# Shaping a minibinder against a MarR family regulator

How does one small protein complement a surface that is partly greasy, partly charged and partly bare backbone? Nonpolar groups need close packing, while polar groups need partners to replace the water they lose. This is the problem posed by a DNA-binding MarR family transcriptional regulator from Frondihabitans australicus.

Target sequence: MAVMGPLRDDLGWALRAISIAFQERAGAAVVDIPSGPRGYLVLLAISGDETPSQLQLAQTLGLDKTRMTYLIDDLEAAGLVTRAPDPADRRARLTSLTPDGRRTLAKAKEAITAVEDDLLGGVAEPAREAFRSGLAGVALGVVDSGR

Starting 93-residue minibinder: ETPQERGVRLFREAGLDAPAFAFLYNAIDAAWDVIEQGDGGRSLEEQLRAAEERLVEEIARKYGLSPAQREVARQVIRDTFRDWEERHERYHQ

Folding the sequences together gives this model.
């Protein structure tokens, strides 16, 4: 289409188009999780072996400290996470998944993967992993430089 | 029932779907981030009222909302802002 000619090469246009589509579809896929996509990302971030601080989570997810506190409170109230004092530092609290949190995360990951696969439909199969890796590298660079 | 759960239910009952709710919820979240940063020329109440008007128009335009669906969207915005405003006050006491 004539409108798409020079526009298709613009990075800002592409990022906006992807972001809007992803937010709608991923949001729909995780609408039952407190705060939707942000709640999902917290569950994902704490699912590994390392327990990030609330500050690290807030910075990575683009939330201030107060908003992160509300989100974790809501996840706990929904039975998806639990908090306990850090044995090594009694002033700190560790957030971990409950059994329900793990089940919810697994279901959400499956649904989010389906959304991602659909969005990447315009990228030929051989290039999809390179695209995912490149985008992740850009995102990590942005987060690190914002420190 | 949380405000988010009520909003999802109200959207479904009004014939709107999860993508429409997710769109609005994300827009509310973004508006709140801006309001929290402040506006030296307007009160909190003025900022919330202006945001509500903009958000209703935005979702109505995007999804072609009927008058009844517009009012459902308005209620979800108000309920969400009220919840977050109350939590903000509680956190700072």
């Amino acid at each position: 289409m004539a409108v798409m000619g020079p526009l298709r090469d613009d990075l800002g246009w592409a990022l906006r188009a992807i972001s809007i589509a992803f937010q709608e579809r991923a949001g729909a896929a995780v609408v039952d999780i407190p705060s939707g996509p942000r709640g999902y990302l917290v569950l994902l971030a704490i699912s590994g072996d390392e327990t990030p601080s609330q500050l690290q989570l807030a910075q990575t997810l683009g939330l201030d400290k107060t908003r992160m506190t509300y989100l974790i409170d809501d996840l706990e109230a929904a039975g998806l996470v639990t908090r306990a004092p850090d044995p090594a530092d009694r002033r700190a609290r560790l957030t971990s998944l409950t059994p329900d949190g793990r089940r919810t995360l697994a279901k959400a990951k499956e649904a989010i993967t389906a959304v991602e696969d659909d969005l990447l439909g315009g990228v030929a199969e051989p290039a999809r992993e390179a695209f995912r890796s490149g985008l992740a590298g850009v995102a990590l660079g942005v987060v690190d430089s914002g420190r | 029932e949380t405000p988010q759960e009520r909003g999802v239910r109200l959207f479904r009952e009004a014939g709107l779907d999860a993508p429409a709710f997710a769109f609005l919820y994300n827009a509310i979240d973004a508006a709140w981030d801006v309001i929290e940063q402040g506006d030296g020329g307007r009160s909190l109440e003025e900022q919330l009222r202006a945001a509500e008007e903009r958000l209703v128009e935005e979702i109505a335009r995007k999804y072609g909302l009927s008058p009844a669906q517009r009012e459902v969207a308005r209620q979800v915005i108000r309920d969400t802002f009220r919840d977050w405003e109350e939590r903000h006050e509680r956190y700072h006491q």

Every structure and binding effect described here is computed, not measured. Each step modifies the template, meaning the best design so far. Residues belong to the binder unless marked as the target's.

## Step 1: Asp33→Gln, Arg87→Met, Tyr91→Phe

What happens when two charges and a hydroxyl go?

Result: The variant ranks lower, and the template stays. In helix 2, Asp33 forms salt bridges with target Arg38 and Arg67, whereas Gln33 hydrogen-bonds to the backbone of target Gly62. In helix 4, Met87 still touches target Tyr70 but cannot pair with target Asp74, and Phe91 retains target Thr66 while losing Tyr70. The missing charge pairs plausibly contribute.

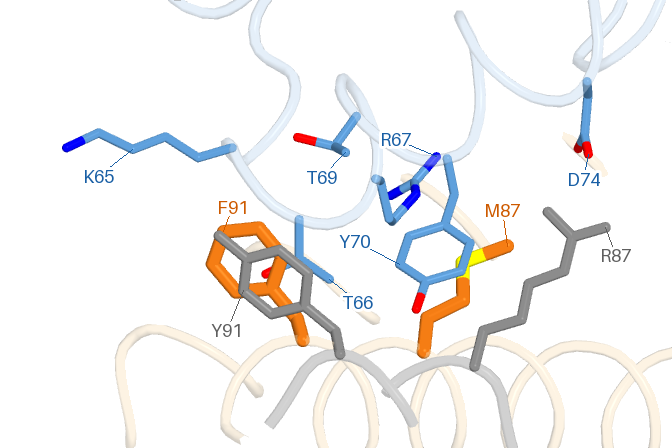
Tyr91→Phe and Arg87→Met near target Thr66, Tyr70 and Asp74, with old side chains gray, new ones orange and target residues blue. These views use one predicted model apiece and draw its polar contacts as dashes; a bond that most other predictions lack is treated as absent in the text.

## Step 2: Ala18→Ile, Glu36→Arg, Val56→Leu

How do extra bulk and a reversed charge fare?

Result: The ranking is essentially unchanged, so the template remains. Ile18, in helix 2, reaches target Val31 as well as Ala28. Arg36 removes a like-charge approach to target Asp64 but gives up packing against target Arg67. Position 56, in helix 3, makes no lasting contact either way. Gains and losses may cancel.

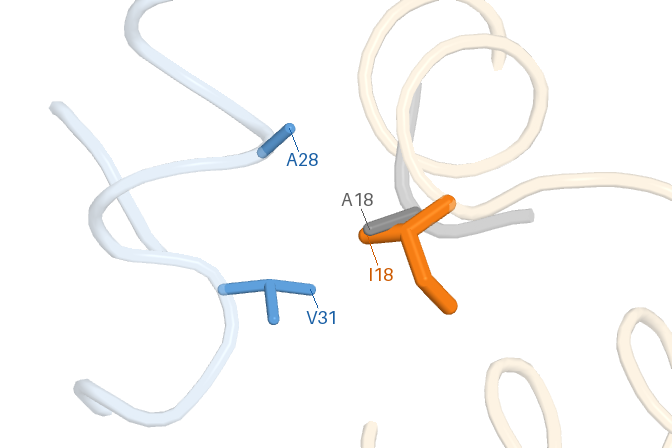
Ala18→Ile beside target Ala28 and Val31.

## Step 3: Phe23→Tyr, Asn26→His

What do two polar rings do in helix 2?

Result: The modelled interface improves, and both substitutions enter the template. Tyr23 keeps phenylalanine's contact with target Glu24 and adds target Ile20. His26, like asparagine, both touches and hydrogen-bonds to target Gln23. Broader packing with the hydrogen bond intact is a likely explanation, although neither substitution is tested alone.

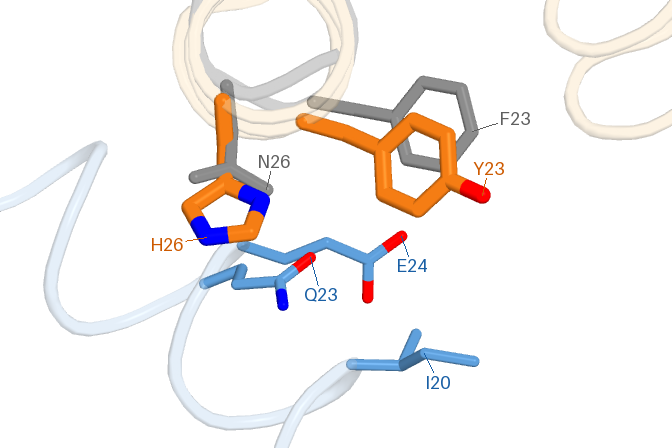
Phe23→Tyr and Asn26→His with target Ile20, Gln23 and Glu24.

## Step 4: Phe21→Tyr, Tyr25→Asp, Arg87→Lys

What follows from a more polar helix 2 and a different cation in helix 4?

Result: The calculation disfavors this set. Tyr21 still rests on target Val31, but the shorter Asp25 loses contact with target Ser35. Lys87 preserves the salt bridge to target Asp74 and packing with target Tyr70, yet drops the backbone hydrogen bond to that tyrosine. Either loss could matter.

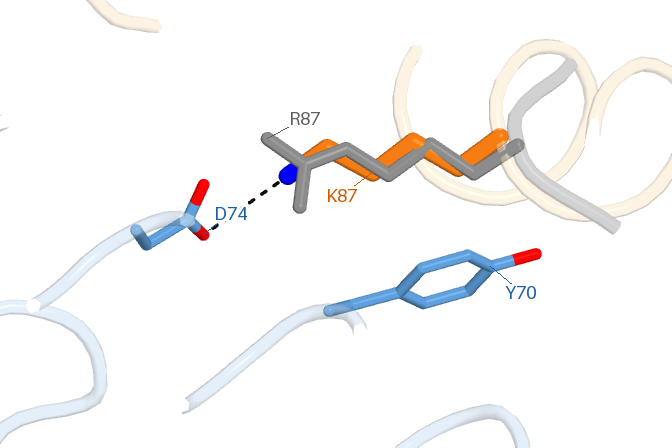
Arg87→Lys near target Tyr70 and Asp74.

## Step 5: Ala22→Lys, His88→Asn

How does lengthening one side chain and shrinking another play out?

Result: This design ranks far lower and cannot be placed reliably on the target. In the template, Ala22 of helix 2 lies against target Gly27, and His88 of helix 4 has a backbone hydrogen bond with target Tyr70. Glycine lets helices approach closely, so lysine may simply lack room.

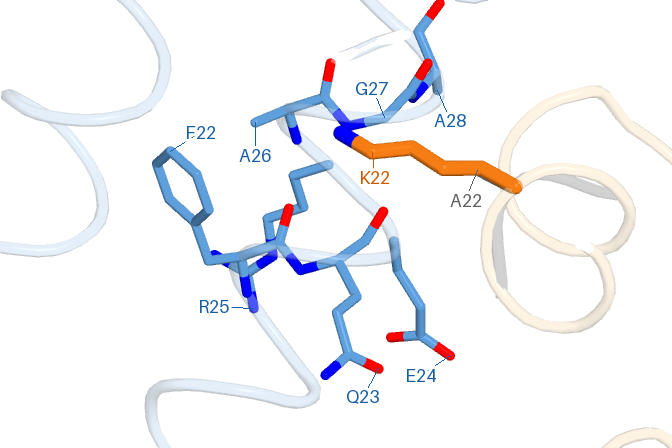
Ala22→Lys, laid onto the template's pose, near target Glu24, Gly27 and Ala28.

## Step 6: Ala22→Ile, Tyr63→Leu

What about branched hydrocarbons at these positions?

Result: The modelled interface deteriorates. Ile22 adds target Val31 and Pro37 to its Gly27 contact, but Pro19 loses target Ala28, and Tyr23 loses target Ile20 and Glu24, suggesting that helix 2 shifts. Leu63, in helix 3, cannot supply tyrosine's hydrogen bond to target Glu24. New contacts in one place can come with losses elsewhere.

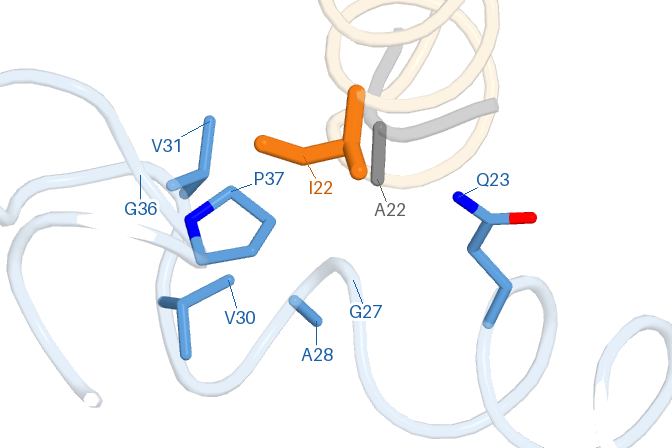
Ala22→Ile among target Gly27, Val31 and Pro37.

## Step 7: Ala22→Val, Asp29→Ala, Lys62→Glu

How does valine fare alongside two changes of charge?

Result: The substitutions are strongly disfavored, and no dependable binding arrangement emerges. The template's Asp29, in helix 2, pairs with target Arg38 and Arg67, which alanine cannot do. Lys62, in helix 3, pairs with target Glu24, which glutamate would repel. Valine may also crowd target Gly27.

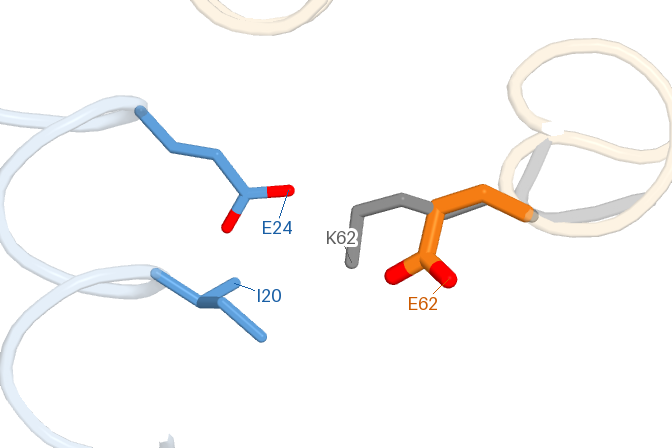
Lys62→Glu, laid onto the template's pose, near target Ile20 and Glu24.

## Step 8: Ala18→Leu, His26→Trp, Trp84→Phe

What comes of adding leucine and resizing two rings?

Result: The combination ranks lower. Leu18 extends from target Ala28 to Val31, while Phe84 in helix 4, like tryptophan, only grazes target Arg67 and Tyr70. Trp26 touches target Gln23 without histidine's hydrogen bond, a plausible cost despite a new bond between His92 and target Thr66.

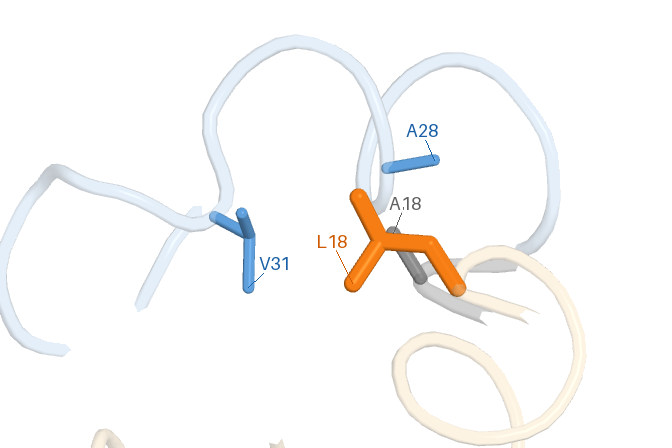
Ala18→Leu next to target Ala28 and Val31.

## Step 9: Ala18→Leu, Trp32→Met, Trp84→Phe

What if the third substitution falls at position 32 of helix 2?

Result: This trio is predicted to boost binding and joins the template. Leu18 again spans target Ala28 and Val31, flexible Met32 maintains packing on target Arg67, and Phe84 now settles against target Tyr70. Asp29 gains a backbone hydrogen bond with target Arg67, while its salt bridge to target Arg38 becomes a packing contact. The contrast with step 8 points to retaining His26, introducing Met32, or both.

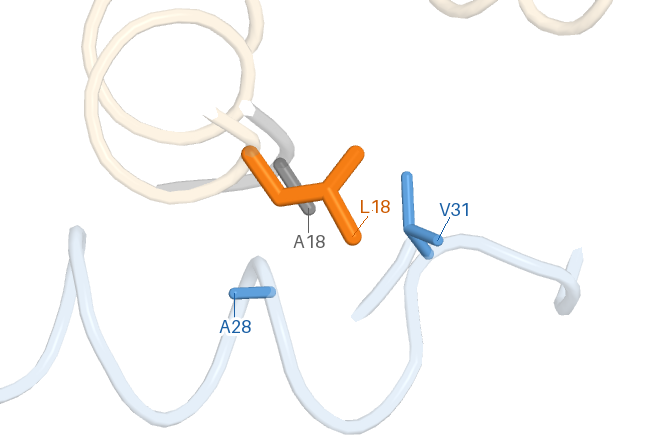
Ala18→Leu with target Ala28 and Val31.

## Step 10: Gln4→Leu, His26→Ser

What is the effect of exchanging an amide and an imidazole?

Result: Predicted binding diminishes sharply. Gln4, in helix 1, hydrogen-bonds to the backbone of target Val31, Ile33 and Ser35 and leans on Pro34 in the same loop. Leucine has no polar side-chain atoms and merely touches target Val31. Ser26 also loses the hydrogen bond to target Gln23, so both substitutions are suspects.

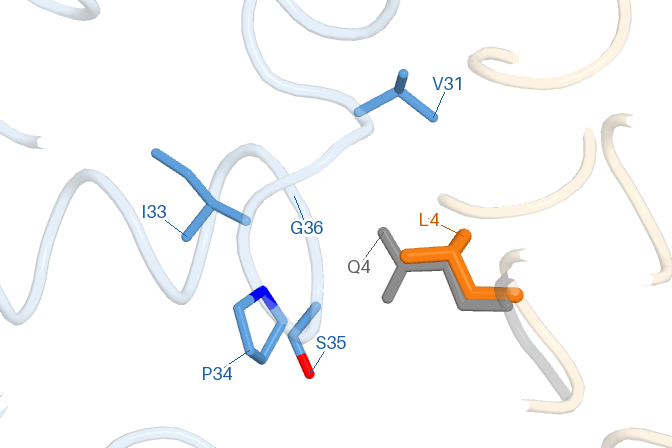
Gln4→Leu at the target loop from Val31 to Gly36.

## Step 11: Asp29→Glu, Lys62→Arg, Thr80→Tyr

What happens when side chains grow but charges stay the same?

Result: The variant ranks lower. Glu29 forms a salt bridge with target Arg38 but abandons target Arg67. Arg62 keeps the pairing with target Glu24, and position 80 in helix 4 still lacks a stable contact. Phe84 also loses target Tyr70. At position 29, length may matter alongside charge.

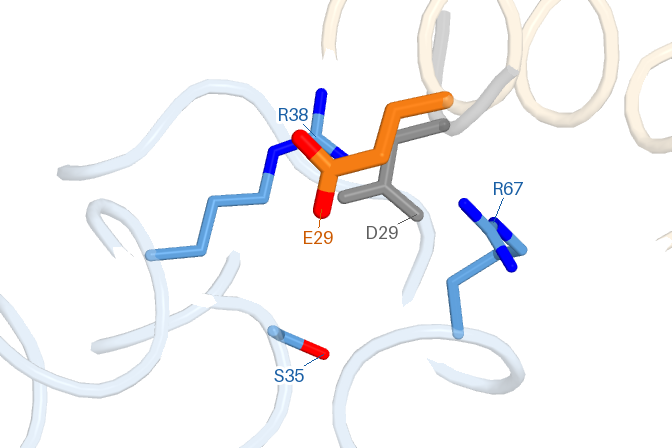
Asp29→Glu near target Arg38 and Arg67.

## Step 12: Gln4→Met, Asp29→Ser, Lys62→Met

How do two methionines and a serine compare?

Result: The modelled interface deteriorates greatly. Met4, like leucine, touches target Val31 without bonding to the loop backbone. Ser29 only brushes target Arg38 and Arg67, and Met62 trades the salt bridge with target Glu24 for packing on target Ile20. Nonpolar contact apparently fails to repay these polar losses.

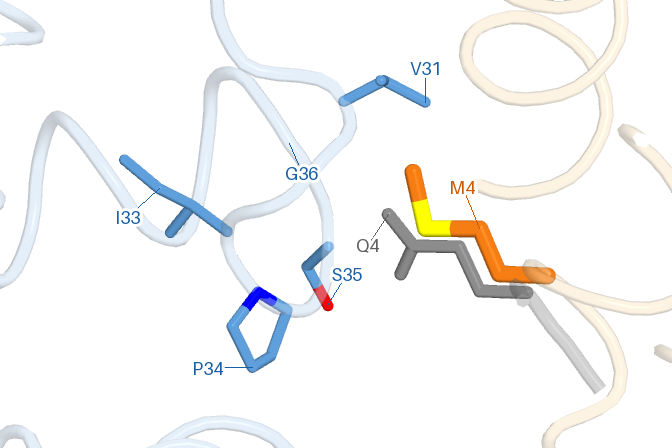
Gln4→Met beside target Val31, Ile33 and Ser35.

## Step 13: Asp29→Ser, Arg87→Ala

What if an acid and a base both become small and neutral?

Result: The calculation heavily disfavors the pair and leaves the binder's placement uncertain. The new side chains cannot form the template's salt bridges, from Asp29 to target Arg67 and from Arg87 to target Asp74. Helices 2 and 4 probably each lose an anchor.

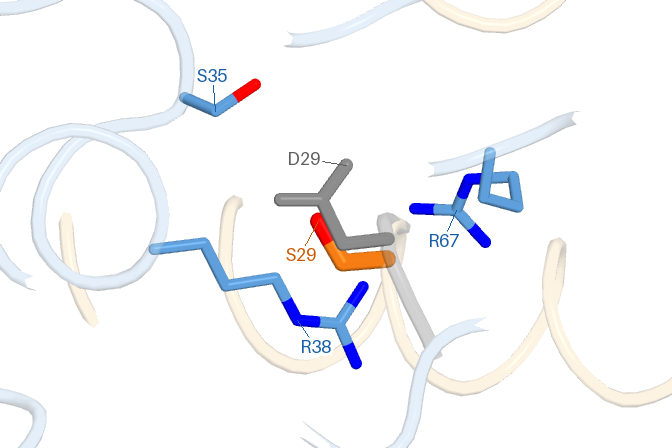
Asp29→Ser near target Arg38 and Arg67.

## Step 14: Asp29→Tyr, Tyr91→Arg

How does a ring in place of a charge, and the reverse, turn out?

Result: The design ranks far below the template. Tyr29 touches target Arg67 but offers no countercharge, and Met32 loses that arginine. Tyr91 packs against target Thr69 and Tyr70 and hydrogen-bonds to target Asp73, whereas Arg91 only skims target Thr66 and Tyr70. A nearby acid does not guarantee arginine a salt bridge.

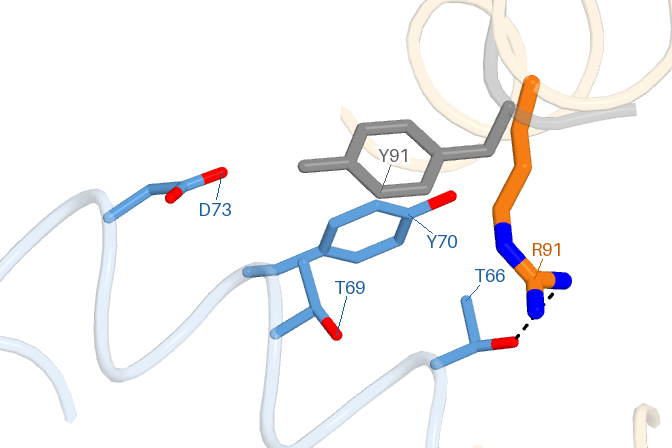
Tyr91→Arg among target Thr66, Thr69, Tyr70 and Asp73.

## Step 15: Glu36→Phe, Phe84→Trp

What does added aromatic surface do in helices 2 and 4?

Result: Binding is predicted to diminish. Phe36 keeps contact with target Thr66 and Arg67 while dropping glutamate's like-charge contact with target Asp64. Trp84 touches target Tyr70, as phenylalanine does. These contacts do not explain the decline.

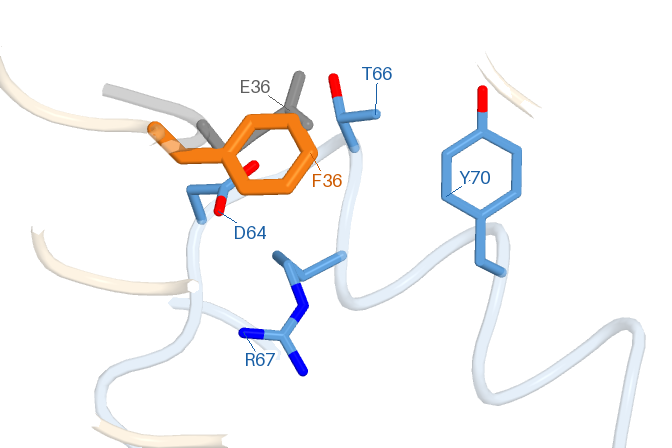
Glu36→Phe near target Asp64, Thr66 and Arg67.

## Step 16: Tyr63→Ile, Tyr91→Met

How do nonpolar chains compare with two tyrosines?

Result: The variant ranks much lower, leaving the template in place. Ile63 loses the hydrogen bond to target Glu24. Met91 preserves packing on target Thr69 and Tyr70 but not the bond to target Asp73. The tyrosine hydroxyls' pairing with these carboxylates probably matters, although the rings go too.

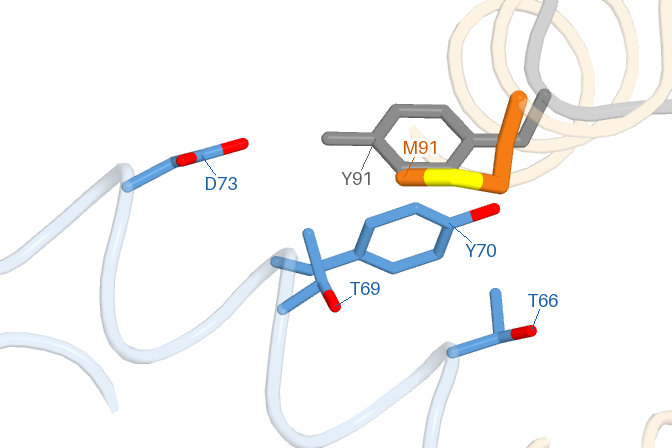
Tyr91→Met beside target Thr69, Tyr70 and Asp73.

## What this target wants

The best design, from step 9, carries Ala18→Leu, Phe23→Tyr, Asn26→His, Trp32→Met and Trp84→Phe. It ranks far higher than the start, with a confidently predicted interface.

Final sequence: ETPQERGVRLFREAGLDLPAFAYLYHAIDAAMDVIEQGDGGRSLEEQLRAAEERLVEEIARKYGLSPAQREVARQVIRDTFRDFEERHERYHQ

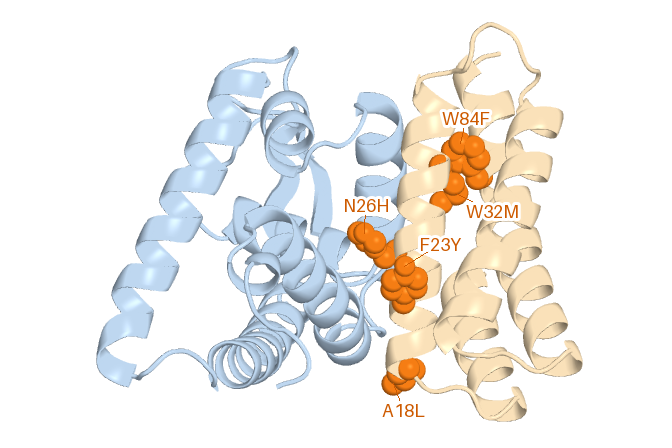
The final complex, with the target pale blue, the binder pale orange and substituted side chains as orange spheres.

Because substitutions come in groups, individual preferences remain inferences. The predictions favor matched polar partners: Gln4 for the target's loop backbone, His26 for target Gln23, Lys62 and Tyr63 for target Glu24, and Tyr91 for target Asp73. They favor short acids at 29 and 33 beside target Arg38 and Arg67, and Arg87 opposite target Asp74.

For packing, the favored arrangement puts Leu18 and Phe21 on target Val31, Tyr23 on target Ile20, Met32 on target Arg67 and Phe84 on target Tyr70, with a small alanine at 22 facing target Gly27. The calculations argue against enlarging position 22, neutralizing or lengthening Asp29, and trading hydrogen bonds or salt bridges for nonpolar contact alone.